Designing an antibody against RsfS, one mutant at a time

The target is the ribosomal silencing factor RsfS from Actinomycetota: MTETPMSEPESPKGGTGDPNTDLEASMAAAASAAAESKGALEIVVLDVSTTLGICDYFVIATATNMPMAKAITDEVERVLTENFERKPRSVEGATERRWTLMDYGDIVVHVFMSEDRDYYRIERLFADAPTLDWRSLVPTSD

The starting antibody Fv, numbered sequentially along each chain, with HC and LC marking its heavy and light chain residues: VH: QVQLKESGPGLVAPSQSLSITCTVSGFSLTDYFVNWVRQPPGKGLEWLGMIRTSGSTYYNSALKSRLSISKDNSKSQVFLKMNSLHTDDTARYYCARNEGPGMDYWGQGTTLTVSS VL: DIQMTQSPASLSASVGETVTITCRASGNIVNELAWYQQKQGKSPQLLVYYLFLLADGVPSRFSGSGSGTQYSLKINSLQPEDFGSYYCQHGGSHSSTFGGGTKLEIK

In silico complex, binder last:
Amino acid sequence: MTETPMSEPESPKGGTGDPNTDLEASMAAAASAAAESKGALEIVVLDVSTTLGICDYFVIATATNMPMAKAITDEVERVLTENFERKPRSVEGATERRWTLMDYGDIVVHVFMSEDRDYYRIERLFADAPTLDWRSLVPTSD
Amino acid sequence: QVQLKESGPGLVAPSQSLSITCTVSGFSLTDYFVNWVRQPPGKGLEWLGMIRTSGSTYYNSALKSRLSISKDNSKSQVFLKMNSLHTDDTARYYCARNEGPGMDYWGQGTTLTVSS
Amino acid sequence: DIQMTQSPASLSASVGETVTITCRASGNIVNELAWYQQKQGKSPQLLVYYLFLLADGVPSRFSGSGSGTQYSLKINSLQPEDFGSYYCQHGGSHSSTFGGGTKLEIK
Repeated sequence: MTETPMSEPESPKGGTGDPNTDLEASMAAAASAAAESKGALEIVVLDVSTTLGICDYFVIATATNMPMAKAITDEVERVLTENFERKPRSVEGATERRWTLMDYGDIVVHVFMSEDRDYYRIERLFADAPTLDWRSLVPTSD
Repeated sequence: QVQLKESGPGLVAPSQSLSITCTVSGFSLTDYFVNWVRQPPGKGLEWLGMIRTSGSTYYNSALKSRLSISKDNSKSQVFLKMNSLHTDDTARYYCARNEGPGMDYWGQGTTLTVSS
Repeated sequence: DIQMTQSPASLSASVGETVTITCRASGNIVNELAWYQQKQGKSPQLLVYYLFLLADGVPSRFSGSGSGTQYSLKINSLQPEDFGSYYCQHGGSHSSTFGGGTKLEIK
């Protein structure tokens, strides 16, 4: 699939393109699509680059049960390894999977159990952060 | 504008039951979870339990058999009940609102003394 | 349940010094860590939550860090108003545990 706005991305600042900026958005979108393919709900990608410095995006997804949370986590890891040659620097919370955090440095993937998403309220912490339209960055078959 | 205020009996005899009410304002109990925490004199904080927006409750496993938390959303009140009191239950009792894993607003606390 | 072991139990330091208070969790925890300050006779006040985020109005001389089972609160350039007790907390979605506390005395 050829590129959309991402093949010649607009520079985030200064009028020049930055392949690393495009790469992080593409990784976040791929992680989101991977999560969706395993049934994840309420998928949101937040642009946290101005708030957190070295981390550009949070991918936030919801699982309704522990096997689904594992399937989402495994698929995200598979997709980012195979398509971007990236492995997480750490994966936390995998034992109980109520909040699983996959830290890639420049993006962080959060998988919450549905009953606990309101407890963590992570979107509210970054209510001013723009959302990324991740679906627009995922190639379609048609 | 967010406030929590505990009210309780002050002094209770051993083997009796405690009831403490947390009255909240500035937020809705359908939007936020509320915790109970106690602090014996000169000692640290001990989490007792929480009640979720749904009404589901979770308790400190060491105290679970003696604790009950409930709420009335329409009255903006959360209730703590503790049975079979003993002198070690003497403490200041707080209610506190969650902001994620942190408790961002606390009541002033109410002191319970368990003494014959 | 996760157990939180906080150290030291008490600490004396001078104004202008930097101090570090630590907590060890009995198992890996996600960024479900908070720190509180409690001045004598007052309710606890949230300092740090989500491991490293400062609560509103908390000076930047406070910082939280850690991973896995080891967590720290650092206070740079101590001020007289920083004395009091400090507590870490694991704030799990189904249970919570406080550390034993650290009493910080300023000389």

All structures and binding effects here are model predictions, and none is an experimental finding.

Problem: Would you expect HC G100R to loosen the antibody's predicted hold on RsfS?

Solution: No, the modelled hold is about the same. This CDR-H3 glycine only grazes target Y119 and Y120, and arginine merely extends that faint contact to L125. Neighboring HC P101 settles against both tyrosines, while LC E32 loses contact with target W99. The long side chain seems to find little to do, and the starting design remains the incumbent, our running best.

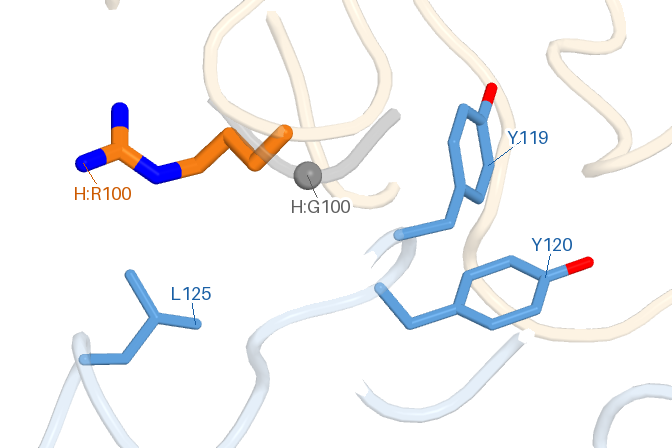
HC G100R near target Y119, Y120 and L125, with the old side chain gray, the new one orange and target residues blue, as in all the close-ups. Here and below, any dashes link polar atoms that lie close in one sampled model; the discussion ignores those that don't recur across predictions.

Problem: Compare the HC P101Y mutant with the incumbent: which is predicted to bind more tightly?

Solution: The mutant, by a large margin. Proline at this CDR-H3 position just brushes target Y119, whereas tyrosine lies against W99, Y120, I122 and L125. A broad aromatic ring suits such a hydrophobic patch, and covering it probably outweighs the hydrogen bonds that HC R52 and LC Y50 lose to the target backbone. HC P101Y is carried forward.

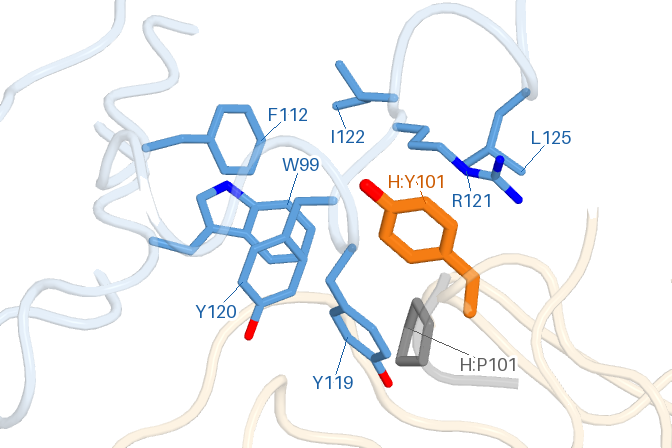
HC P101Y among target W99, Y119, Y120, I122 and L125.

Problem: Is predicted binding worse or better with HC Y101F and LC E32I together?

Solution: Much worse. HC F101 touches the same target residues as the tyrosine did, and LC I32 in CDR-L1 keeps its contact with W99 and adds Y120, although LC N31 leaves W99. These contacts hardly explain so large a drop. Both substitutions remove polar groups, but we cannot tell which is responsible. The incumbent stays.

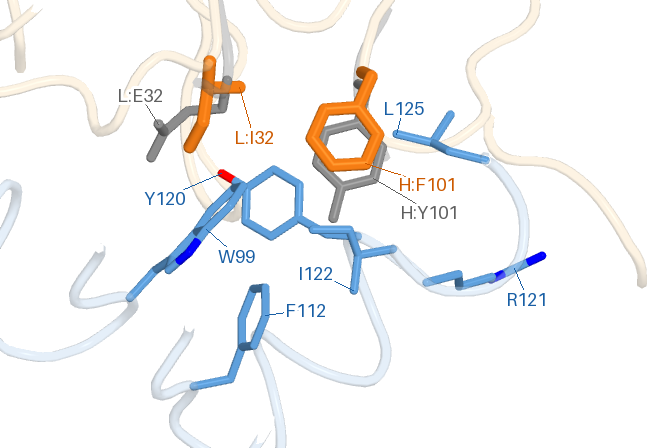
HC Y101F and LC E32I with target W99, Y120, I122 and L125.

Problem: Would you expect HC R52Y with HC Y101P to weaken the modelled binding?

Solution: Yes, it weakens. In CDR-H2, HC R52 had a salt bridge to target D118, which the tyrosine exchanges for contact with E115 while staying against Y119. The restored proline touches only Y120, giving up W99, I122 and L125, and the antibody sits differently on the target. Lost charge pairing and lost hydrophobic cover could both contribute. Neither substitution is kept.

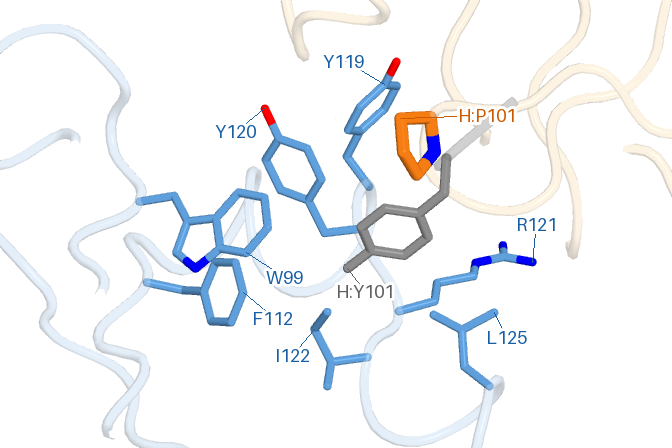
HC Y101P beside target W99, Y120, I122 and L125.

Problem: Which is expected to bind more tightly, the incumbent or a mutant with HC E99V and LC G91D?

Solution: The incumbent, by far. HC E99 in CDR-H3 forms a salt bridge with target R124, and LC G91 in CDR-L3 makes a backbone hydrogen bond to Y119. The mutant cannot be placed reliably on the target, so its contacts are unknown. Valine cannot pair with arginine, and aspartate may crowd a spot suited to glycine, but neither effect is isolated.

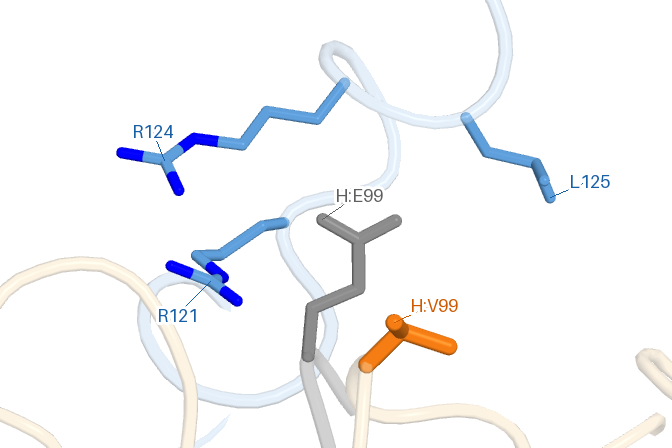
HC E99V with target R121, R124 and L125.

Problem: Is computed binding worse or better with HC F33H and LC S93P?

Solution: Better. In CDR-H1, histidine keeps the phenylalanine's contact with target Y119 but drops R121. In CDR-L3, proline gives up the serine's hydrogen bonds to D116 and Y120 and rests against E115, Y119 and Y120. Target E115 also gains a salt bridge from HC R52 and contact with LC H94. Proline may steady the loop, though the credit belongs to the pair, and both join the incumbent.

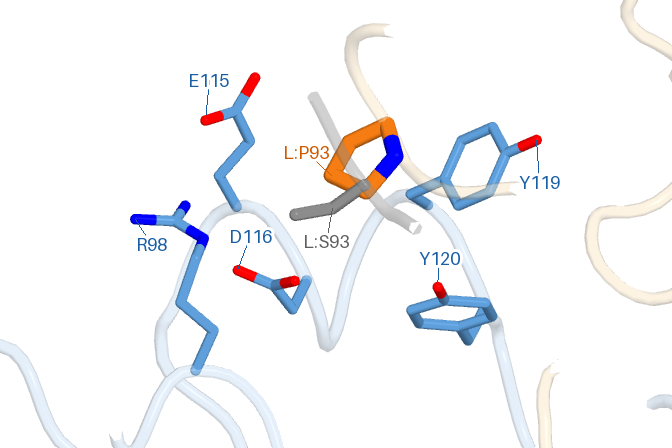
LC S93P near target E115, D116, Y119 and Y120.

Problem: Would you expect LC Y49F to loosen the predicted hold?

Solution: Yes, greatly. This framework residue touches target L125 with or without its hydroxyl. The losses appear elsewhere: the salt bridge from HC E99 to R124, the hydrogen bond from HC Y101 to the Y120 backbone, and LC N31's contact with W99. Perhaps the hydroxyl helps position the neighboring loops, since the local contact offers no explanation. The tyrosine stays.

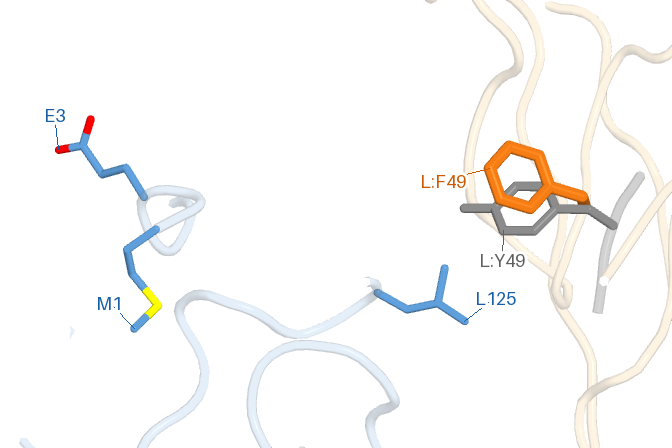
LC Y49F with target M1, E3 and L125.

Problem: Compare HC R52Y on its own with the incumbent: which binds more tightly in the model?

Solution: The incumbent does, by a wide margin. The arginine pairs with target E115 and leans on Y119, whereas tyrosine does neither and meets R98 as the antibody shifts position. That move also brings LC E32 close to target E92, putting like charges together. The positive charge at HC 52 may help hold the antibody in place.

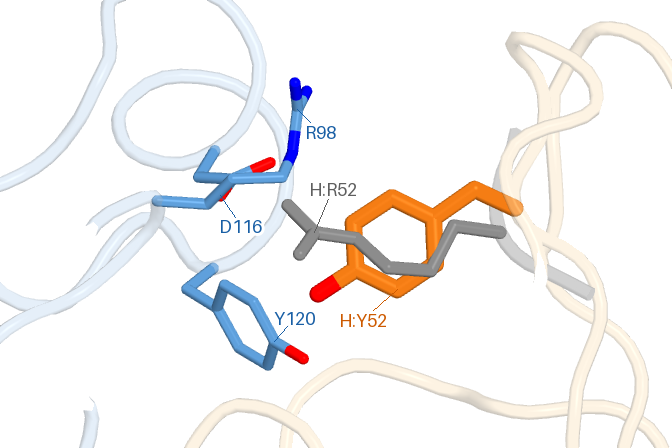
HC R52Y near target R98, D116 and Y120, with the previous binder overlaid on the new pose.

Problem: Is binding predicted to be worse or better with LC I29H?

Solution: Far worse. The CDR-L1 isoleucine scarcely reaches target E92, and histidine only skims E92 and G93. Despite some new heavy chain contacts, LC V30 loses target L101 and LC P93 loses E115. This position often tucks inward to support CDR-L1, so a polar ring may disturb the loop's shape. The mutant is dropped.

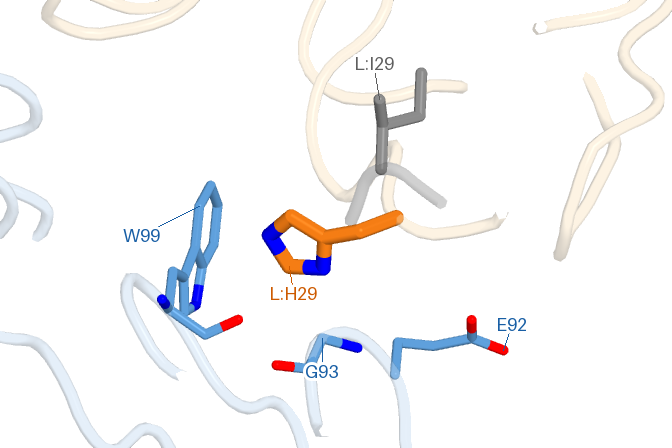
LC I29H near target E92, G93 and W99.

Problem: Would you expect LC L53W plus LC G91P to weaken the computed binding?

Solution: Yes, sharply. The CDR-L2 leucine lies against target L125 and F126; tryptophan keeps F126 but trades L125 for target L52. At LC 91, the backbone hydrogen bond moves from Y120 to Y119, and nearby LC P93 loses its contact with E115, as LC H94 does its hydrogen bond. Either the bulky ring or the constrained backbone could be the cause, and neither is kept.

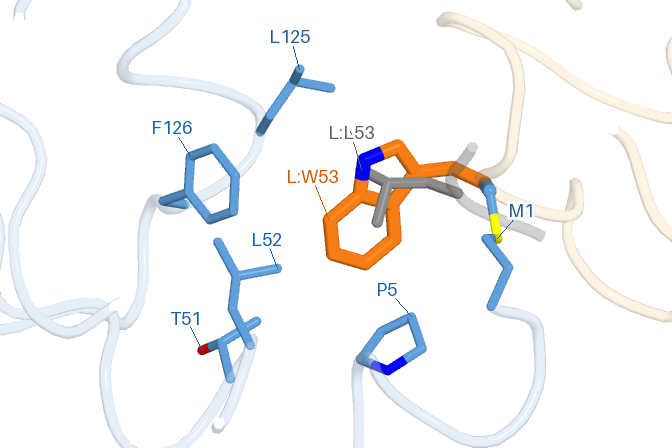
LC L53W among target L52, L125 and F126.

Problem: Between LC I29N and the incumbent, which is predicted to bind more tightly?

Solution: The incumbent, by a long way. Where isoleucine had only a glancing contact with target E92, asparagine touches E96 and hydrogen bonds to it. However, LC V30 comes away from E92, W99 and L101. As with histidine, a polar replacement costs the neighboring valine some of its grip, suggesting that isoleucine's job is to support the loop.

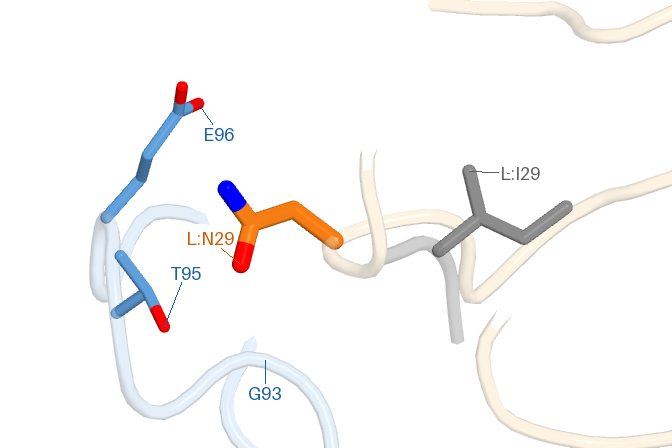
LC I29N beside target G93, T95 and E96.

Problem: Is modelled binding worse or better with HC Y58F?

Solution: Neither; it is essentially unchanged. Both rings at this CDR-H2 position make only marginal contact with target E115, and nothing else changes at the interface. This hydroxyl appears dispensable, but removing it brings no clear gain, so the incumbent stands.

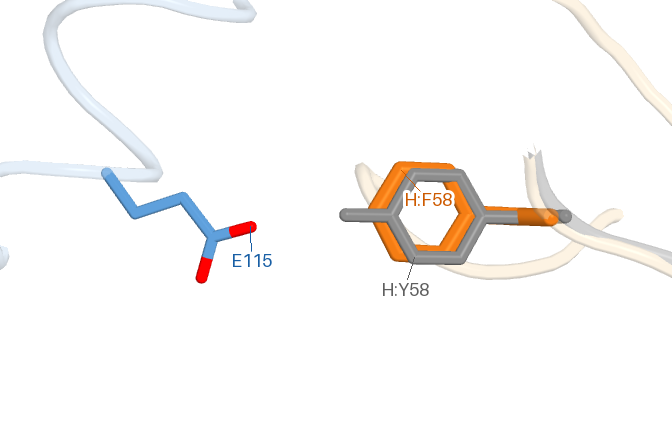
HC Y58F near target E115.

Problem: Would you expect LC N31R to loosen the predicted hold on RsfS?

Solution: No, it tightens it. The CDR-L1 asparagine touches target W99, and arginine spans both W99 and L101. LC Y50 also gains contact with target F58, while LC P93 loses E115. Arginine's long aliphatic stem and flat tip can lie along hydrophobic and aromatic side chains, which plausibly explains the gain. LC N31R is carried forward.

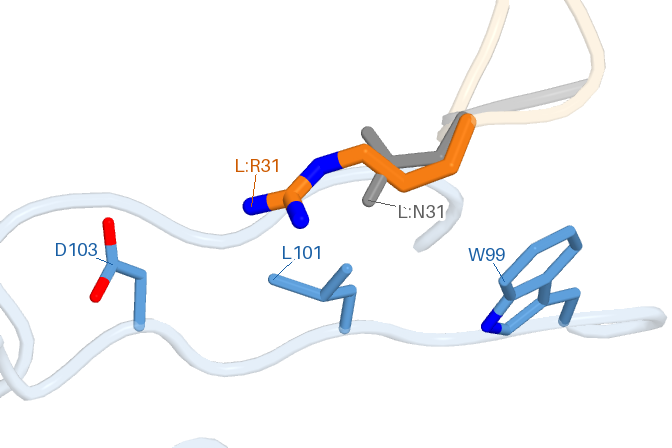
LC N31R with target W99, L101 and D103.

Problem: Compare HC Y32S with the incumbent: which is expected to bind more tightly?

Solution: Neither; they look equivalent. The CDR-H1 tyrosine hydrogen bonds to target R124, while the short serine only brushes R121. Meanwhile HC N98 gains a hydrogen bond to Y119, and HC E99 swaps its backbone hydrogen bond to R121 for a salt bridge. These adjustments may offset the loss. The incumbent keeps its tyrosine.

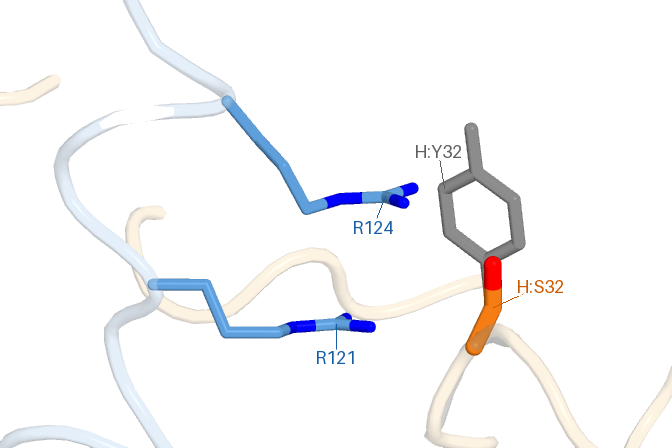
HC Y32S near target R121 and R124.

Problem: Is predicted binding worse or better with HC R52F?

Solution: Worse. Phenylalanine preserves the contact with target Y119 but cannot form the salt bridge to E115. HC E99 also loses its hydrogen bond to R121, and HC Y101 its bond to the Y120 backbone. Both aromatic replacements at HC 52 fall short, which suggests that the charge matters. The arginine is retained.

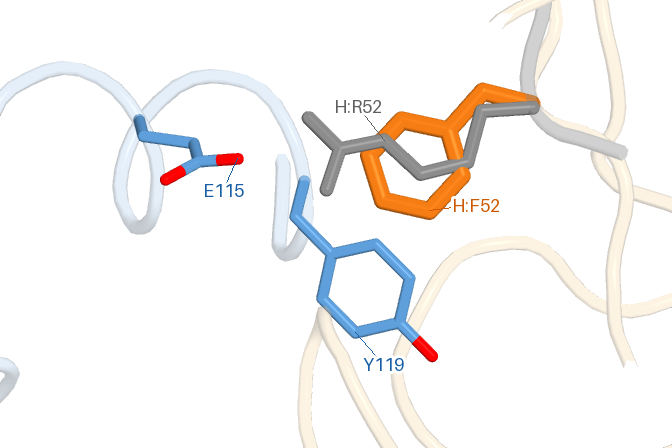
HC R52F with target E115 and Y119.

Problem: Would you expect LC G92S to weaken the modelled binding?

Solution: No, it stays about level. This CDR-L3 residue hydrogen bonds to target Y119 through its backbone, which serine does just as glycine did. LC P93 picks up contacts with E115 and D116 without a clear benefit. There seems to be room for a small side chain, but the incumbent is not displaced.

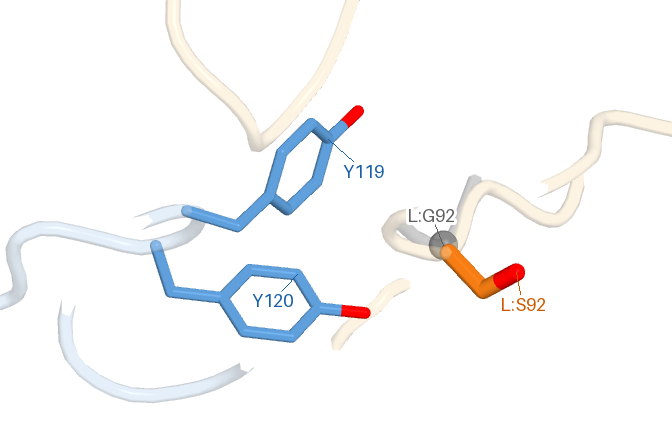
LC G92S beside target Y119 and Y120.

The best design overall carries HC F33H, HC P101Y, LC N31R and LC S93P. It has a confidently modelled interface and is predicted to bind far better than the starting antibody.

Its sequence is: VH: QVQLKESGPGLVAPSQSLSITCTVSGFSLTDYHVNWVRQPPGKGLEWLGMIRTSGSTYYNSALKSRLSISKDNSKSQVFLKMNSLHTDDTARYYCARNEGYGMDYWGQGTTLTVSS VL: DIQMTQSPASLSASVGETVTITCRASGNIVRELAWYQQKQGKSPQLLVYYLFLLADGVPSRFSGSGSGTQYSLKINSLQPEDFGSYYCQHGGPHSSTFGGGTKLEIK

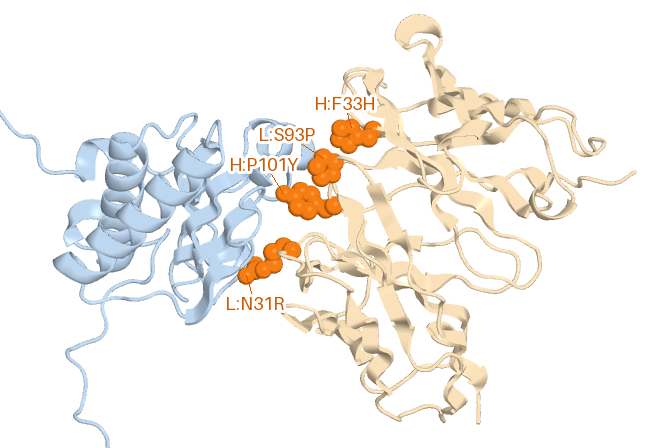
The final complex, with the target pale blue, the antibody pale orange and side chains that differ from the start as orange spheres.

What does RsfS want from a binder? The predictions favor covering the hydrophobic surface formed by target W99, L101, Y120 and L125. Tyrosine at HC 101 brings the largest gain, and arginine at LC 31 extends the cover alongside LC V30, while LC Y49, Y50 and L53 gather around target L125. Histidine at HC 33 and proline at LC 93, both against target Y119, are favored as a pair.

Around that surface, the models favor complementary charges: HC R52 for target E115 and, on less direct evidence, HC E99 for R124. The glycines at LC 91 and 92 bond to the target through their backbones, and the latter tolerates serine. The replacements tried at HC 32, 58 and 100 make little difference.

The predictions argue against aromatic replacements for HC R52, polar residues at LC 29 and removal of the LC Y49 hydroxyl. They also disfavor HC Y101F with LC E32I, HC E99V with LC G91D, and LC L53W with LC G91P, though only as combinations.